Designing a nanobody against a DUF3969 family protein

Our target was a DUF3969 family protein from [Ruminococcus] lactaris.

The target sequence: MKTSNKKVNEKIILLSIIGSLDAIKEEAVSIDEIEKFLFSPHIYHKLKQKGYSGDILQIIEEGCELEDIFSLLPDKFDGVIDNMRRKSLLLLKNYEEYNHFFWLDE

The starting nanobody, numbered straight along its chain: QVQLVETGGGLVQAGGSLRLSCATSGFAFRGYTQGWYRQAPGKERELVASISSVGNTKYADSVKGRFTISRDNAKNTISLEMNSLKPDDTAVYYCNIKFLVLPDDSNWGQGTQVTVSS

Backbone model:
């Protein structure tokens, strides 16, 4: 059984991106964990093959850089996180209100 | 500090092949975008090929189908395979790295000469 609405899934991914960025910034999770869960080349290519939004794909690709930024340019890390979060929030505003419990139907 | 070392340049006849390599040091072995640029005498430096942390590639139109960029994370190297070389490919080739999120923070190698004789 497949989740039927790509736009709903994109909204969920954007919410996951925003929550992950906040969790990294507050050190509630490690960058390495989120890079395995969300900000990985594997996730990028799976979403690309399924035809997901290019804007979301770009944020995922940017996320793959986070550990190197933290290690090599730590003074720029918070600014990078804030910019990615702001871009994700702006994209989220273009998505329609979700009003079904379709994930509970499975 | 980031150190970039290009190797593989040289003199080759038209129709021949070369493989350029770029080794990086001082970076975590994870994600960045790496590119090859070239500059012929009297010309501006131009992008030849780039590869991102997720493997997305870009090529200048003049090299598509002839050049291939690849990344070997185990060796921490980026390579440019150049086939069917033409005299117009003669230039100094530069390795460059940058991050998508910080495009102004890029680093360059010293360059390696490629000369293609007719």
């Amino acid at each position: 059984m497949k989740t039927s609405n790509k736009k709903v899934n994109e909204k969920i991914i954007l919410l996951s991106i925003i929550g992950s960025l906040d969790a990294i910034k507050e050190e509630a999770v490690s960058i390495d964990e989120i890079e395995k869960f969300l900000f990985s080349p594997h996730i990028y290519h799976k979403l690309k093959q399924k035809g997901y939004s290019g804007d979301i794909l770009q944020i995922i690709e940017e996320g793959c850089e986070l550990e190197d930024i933290f290690s090599l340019l730590p003074d720029k890390f918070d600014g990078v996180i804030d910019n990615m979060r702001r871009k994700s929030l702006l994209l989220l505003k273009n998505y329609e209100e979700y009003n079904h419990f379709f994930w509970l139907d499975e | 500090q980031v150190q970039l070392v290009e190797t593989g340049g040289g003199l080759v006849q038209a129709g021949g092949s070369l493989r350029l390599s770029c080794a990086t040091s001082g970076f975590a072995f994870r994600g960045y975008t790496q590119g090859w640029y070239r500059q012929a005498p009297g010309k501006e430096r131009e992008l030849v090929a780039s590869i991102s942390s997720v493997g997305n590639t870009k090529y200048a139109d003049s090299v598509k189908g002839r050049f291939t960029i690849s990344r070997d994370n185990a060796k921490n190297t980026i390579s440019l395979e150049m086939n069917s070389l033409k005299p117009d490919d003669t230039a100094v080739y530069y390795c460059n790295i940058k991050f998508l999120v910080l495009p102004d923070d890029s680093n360059w190698g010293q360059g390696t000469q490629v000369t293609v004789s007719s």

Every structure and outcome here is a computer prediction, and none has been confirmed by experiment.

Round one swapped a residue in the binder's CDR2 loop, Val54Lys. With it, the binder was predicted to bind far less avidly. Valine had nestled against the target's Pro41, Tyr44 and Glu61, with a backbone hydrogen bond to His45. The lysine variant could not be placed reliably, so we can only infer that a long, charged chain suited this spot poorly, even with a glutamate nearby.

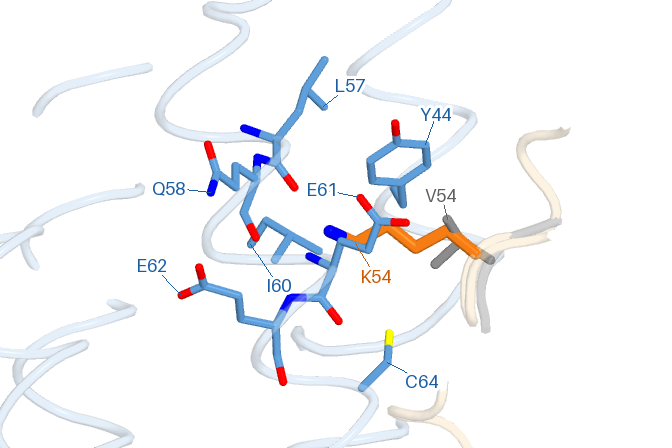
Val54Lys laid onto the earlier design's pose near target Tyr44, Glu61 and Cys64, with the old side chain gray, the new one orange and the target's residues blue. These views use one predicted model apiece and draw its polar contacts as dashes; the text goes by what most predictions agree on, which may be fewer bonds.

Round two went to CDR3. The Val101Leu variant was a keeper, predicted to bind better. Valine had touched the target's Glu62 and Val80, while its backbone hydrogen-bonded to Glu65. Leucine kept all that and also reached Ile69 and Met84, so its extra carbon probably filled a hydrophobic patch more completely. This became the incumbent, the best design so far and the base for further swaps.

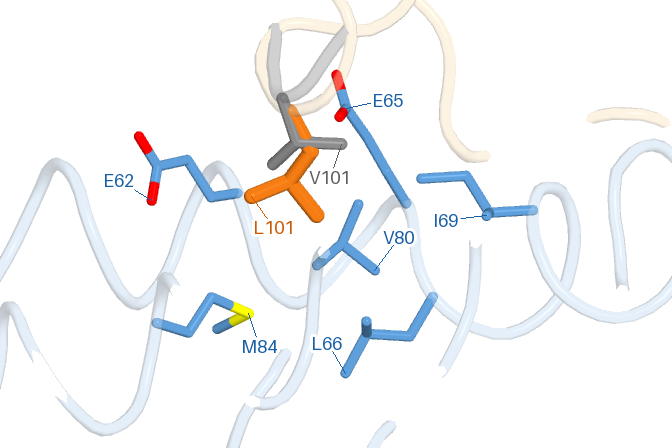
Val101Leu among target Glu62, Ile69, Val80 and Met84.

Introduced into CDR3 in round three, Phe99Ile gave a predicted affinity that was severely compromised. The phenylalanine had lain across the target's Glu65, Asp68, Ile69 and Leu73. No dependable binding arrangement emerged with isoleucine. Both residues are hydrophobic, which suggests that the ring's breadth and flat shape mattered.

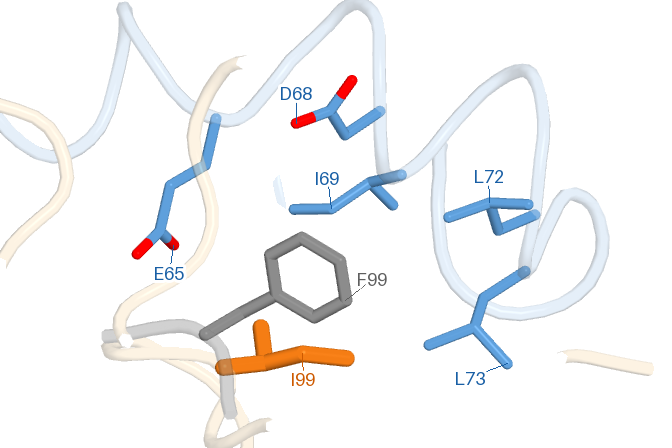
Phe99Ile beside target Glu65, Asp68, Ile69 and Leu73.

Round four paired Phe29Ile and Gly31Pro in CDR1, and with these the binder was expected to grip much more weakly. Phe29 had rested on the target's Asp68 and Leu72, and Gly31 had made a backbone hydrogen bond to Asp68. The variant's placement was uncertain. Proline lacks an amide hydrogen and restricts the backbone, making it a plausible culprit, but the two swaps were not tested apart.

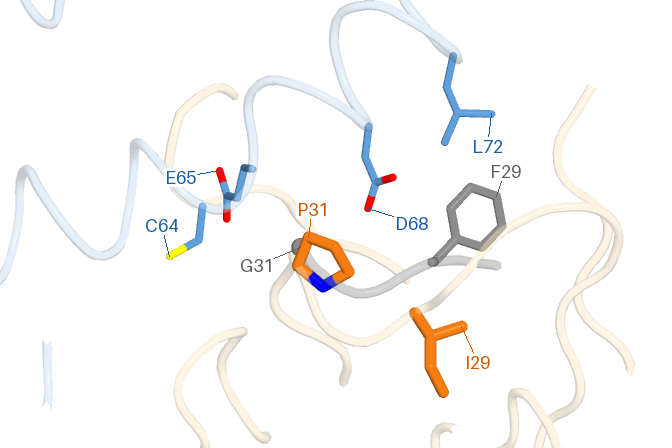
Phe29Ile and Gly31Pro near target Cys64, Asp68 and Leu72.

The Phe29Ala and Arg30Lys variant of round five brought no predicted gain and no loss. Alanine still touched the target's Asp68 but no longer reached Leu72. Lysine gave up arginine's salt bridge to Glu35 and made a backbone hydrogen bond to Asp68, while the binder's Asn56 picked up contact with target Tyr44. Either the lost contacts were modest or the new ones offset them. The incumbent stayed.

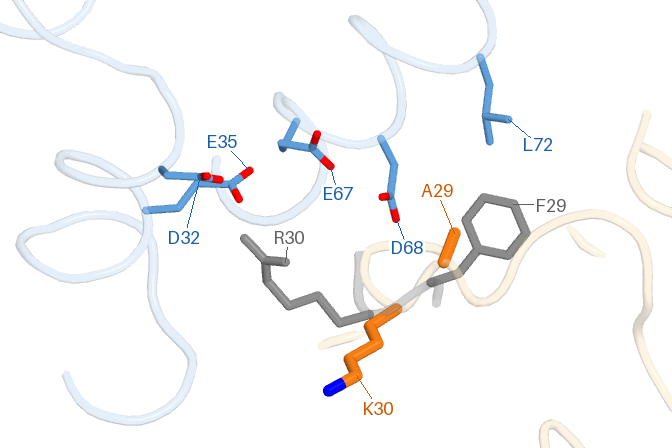
Phe29Ala and Arg30Lys near target Glu35, Asp68 and Leu72.

Introduced together in round six, Phe29Asn and Leu101Tyr lowered the predicted affinity. Asn29 traded packing on the target's Asp68 and Leu72 for hydrogen bonds to Glu67 and, through its backbone, Asp68. Tyr101 hydrogen-bonded to Glu62 and Lys87 and reached Asn83, but lost Ile69 and the backbone bond to Glu65. The new polar contacts apparently did not repay what the pair had given up.

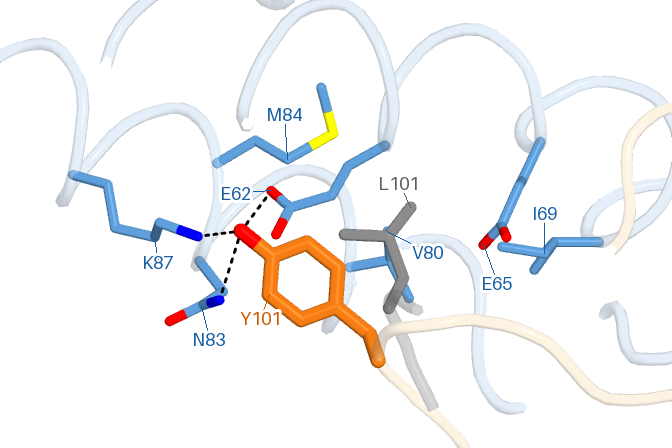
Leu101Tyr among target Glu62, Glu65, Ile69, Met84 and Lys87.

With Phe27Trp, in round seven, the binder was predicted to bind much as before. This CDR1 phenylalanine had only grazed the target's Leu72, whereas tryptophan settled against both Ser71 and Leu72. The added contact brought no clear benefit, perhaps because it lay at the rim of the interface, and the swap was not kept.

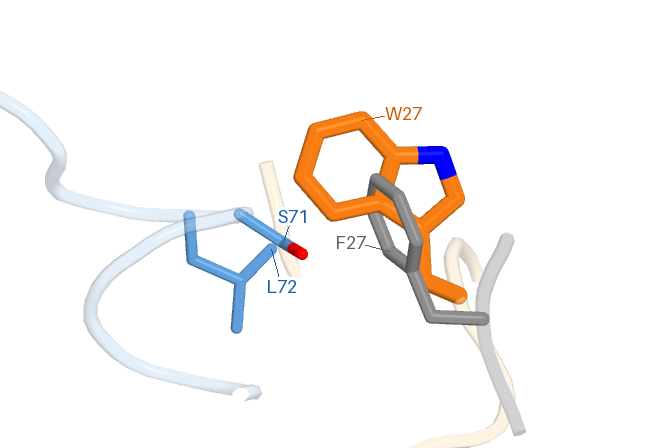
Phe27Trp next to target Ser71 and Leu72.

Round eight tried Leu101Tyr alone. This variant was one to drop, predicted to bind far worse. Leucine's fit against the target's Ile69, Val80 and Met84 gave way to a complex that could not be modelled with confidence. Both tyrosine variants had now lost ground, suggesting a site ill suited to a bulky, polar-tipped ring. The contacts did not explain why the loss was milder alongside Phe29Asn.

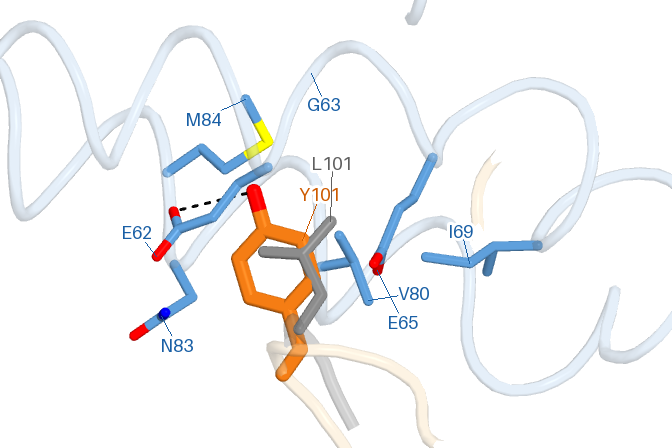
Leu101Tyr near target Glu62, Ile69, Val80 and Met84.

Introduced into CDR1 in round nine, Gly31Asn gave a reduced predicted affinity. Asparagine preserved glycine's backbone bond to the target's Asp68, and it also leaned on Cys64 and hydrogen-bonded to that residue's backbone. Over in CDR2, however, the binder's Asn56 lost its hydrogen bond to target Glu61. Making room for a side chain here may have nudged the binder out of position, which would also fit the earlier result with proline.

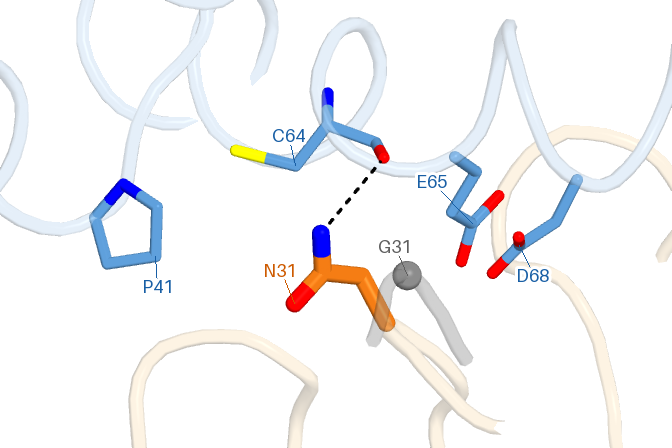
Gly31Asn near target Cys64, Glu65 and Asp68.

Round ten combined Phe29Leu in CDR1 with Asp105Val in CDR3, and with them the binder was predicted to bind more avidly. Leu29 covered the target's Asp68 and Leu72, as phenylalanine had. Val105 surrendered a salt bridge to Lys76 and only brushed Leu73, while the binder's Phe99 shifted from Leu73 to Leu72. Shedding a negative charge near a largely acidic surface might have helped, but neither swap could be credited alone. Both entered the incumbent.

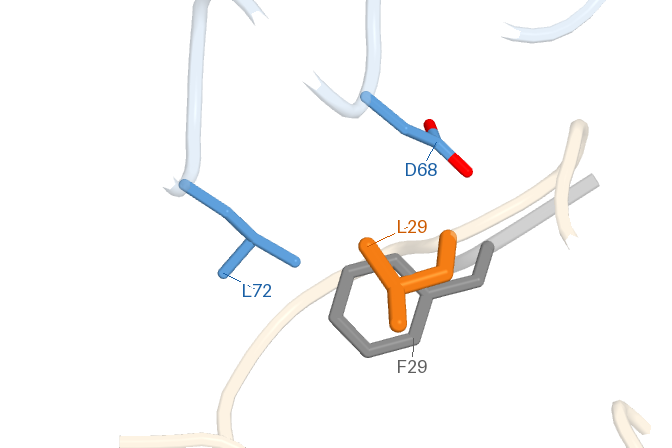
Phe29Leu against target Asp68 and Leu72.

The Phe27Ile variant of round eleven came out level in predicted binding. In this incumbent Phe27 rested on the target's Leu72, and isoleucine did the same. Together with the tryptophan result, that suggested a position tolerant of quite different hydrophobic shapes. Phenylalanine stayed.

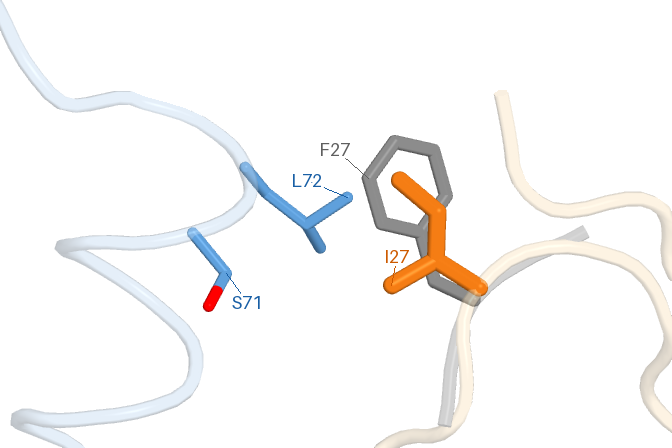
Phe27Ile next to target Ser71 and Leu72.

Introduced into CDR3 in round twelve, Leu100Phe left the predicted affinity essentially conserved. Leucine had lain along the target's Glu61, Glu62 and Glu65. The ring missed Glu62 but kept the others, including the backbone bond to Glu65. The binder's Asn56 exchanged its hydrogen bond to Glu61 for packing on Tyr44. Either nonpolar side chain seemed able to cover the carbon stems of these glutamates, and the incumbent was unchanged.

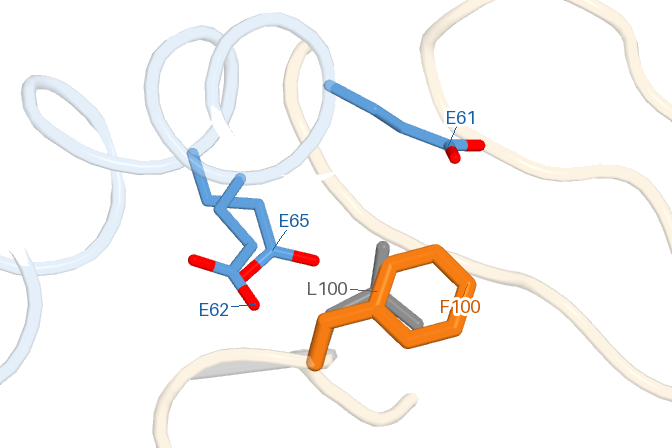
Leu100Phe over target Glu61, Glu62 and Glu65.

With Ser52His in CDR2 and Leu102Glu in CDR3, in round thirteen, the binder was expected to bind much less avidly. Histidine touched the target's Glu61 but lacked serine's hydrogen bond to it. Glu102 stayed by Lys76 and Val80 and moved from Ile69 to Leu73, which the binder's Phe99 and Val105 now also packed against. Glu102 formed no salt bridge with Lys76, so it may have put an uncompensated charge on a greasy patch. That cost, the missing hydrogen bond, or both could explain the fall.

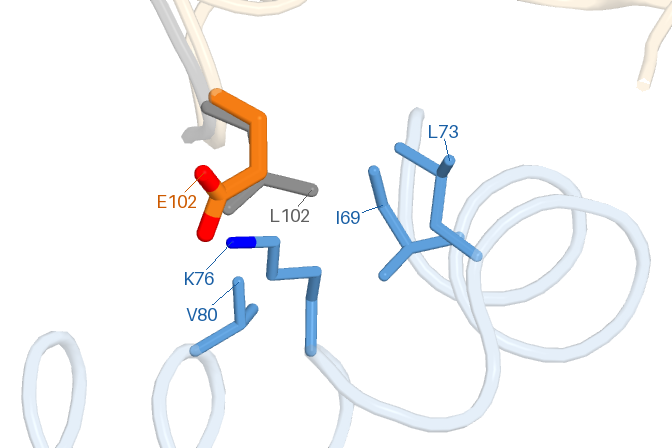
Leu102Glu among target Ile69, Leu73, Lys76 and Val80.

In round fourteen, the Asn107Phe variant was worth keeping, predicted to bind more tightly. Asparagine, at the end of CDR3, had made no lasting contact with the target. Phenylalanine reached the target's Leu72, probably extending the hydrophobic cover already supplied by the binder's Phe27 and Phe99. It joined the incumbent.

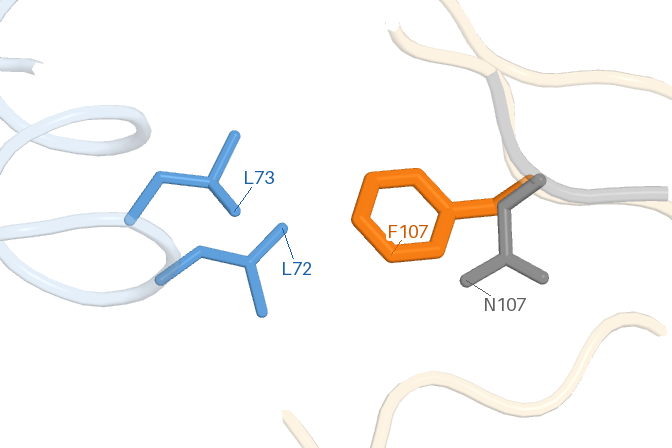
Asn107Phe beside target Leu72 and Leu73.

Introduced together in round fifteen, Val54Ser and Leu100Arg weakened the predicted affinity. Ser54 gained hydrogen bonding to the target's Glu61 but lost Pro41. Arg100 formed a salt bridge with that same Glu61 and stopped packing on Glu65, though its backbone bond survived. Elsewhere in the binder, Asn56 lost its bond to Glu61 and Phe99 came away from Leu72. The new polar groups may have competed for one glutamate while sacrificing nonpolar contact, though we could not divide the blame.

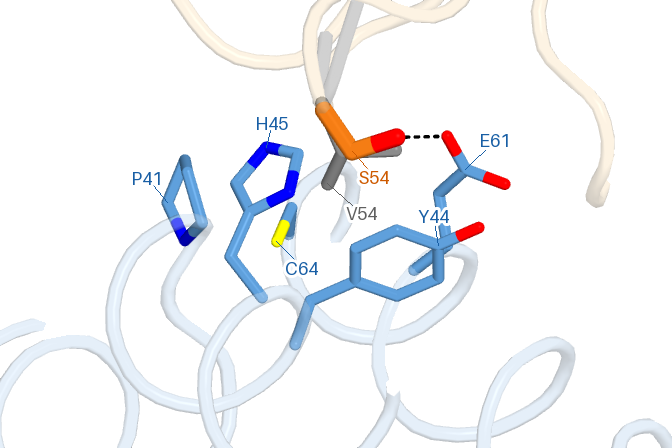
Val54Ser near target Pro41, Tyr44, His45 and Glu61.

With Ser52Thr, in round sixteen, the binder was predicted to hold the target more firmly. Threonine retained serine's hydrogen bond to the target's Glu61 and added packing against it. Farther away, the binder's Tyr32 gained a backbone bond to Asp68 and Phe107 reached Leu73, while Arg30 lost contact with Glu67. The extra methyl group probably tightened the fit without costing the hydroxyl its partner, and the swap was carried forward.

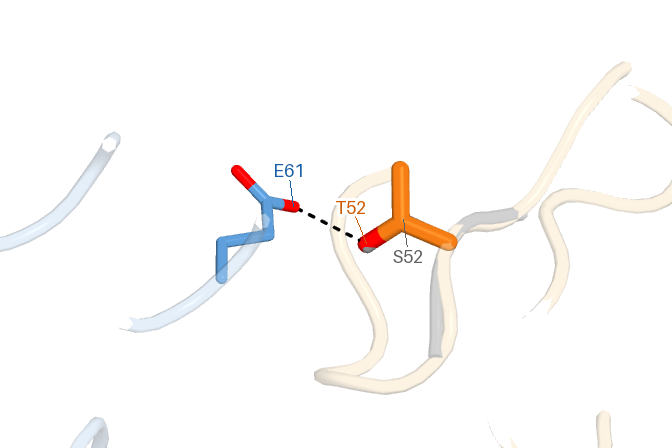
Ser52Thr beside target Glu61.

That last incumbent was the best design overall, carrying Phe29Leu, Ser52Thr, Val101Leu, Asp105Val and Asn107Phe. Its interface was modelled with confidence, and it was predicted to bind far better than the starting nanobody.

The final sequence: QVQLVETGGGLVQAGGSLRLSCATSGFALRGYTQGWYRQAPGKERELVASITSVGNTKYADSVKGRFTISRDNAKNTISLEMNSLKPDDTAVYYCNIKFLLLPDVSFWGQGTQVTVSS

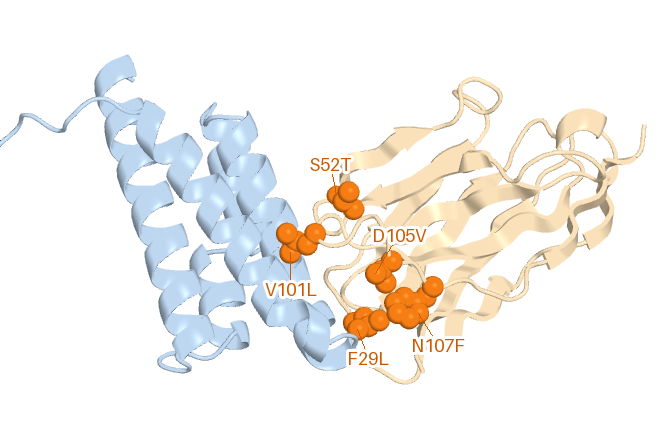
The whole final complex, with the target pale blue, the binder pale orange and the side chains that differ from the start as orange spheres.

So what did this target want? The predictions favored a hydrophobic CDR3: a phenylalanine ring at binder position 99, leucines at 101 and 102 over the target's Ile69, Val80 and Met84, and another phenylalanine at 107 over Leu72 and Leu73. Position 100 accepted leucine or phenylalanine, and the backbone at 100 and 101 anchored the loop to target Glu65. The salt bridge from binder position 105 appeared dispensable.

In CDR2, they favored threonine at 52, offering both a hydroxyl and a methyl to the target's Glu61, and a compact valine at 54 against Pro41 and Tyr44. In CDR1, they favored glycine at 31, within a stretch of backbone bonded to target Asp68, while positions 27 and 29 were more forgiving of different nonpolar residues.

The predictions argued against lysine at binder position 54, isoleucine at 99, tyrosine at 101 and asparagine at 31. Proline at 31, histidine at 52, serine at 54, arginine at 100 and glutamate at 102 were also suspect, though each was seen only in a pair. Acidic as this surface was, the predictions favored well-fitted nonpolar side chains and preserved backbone hydrogen bonds over added positive charge.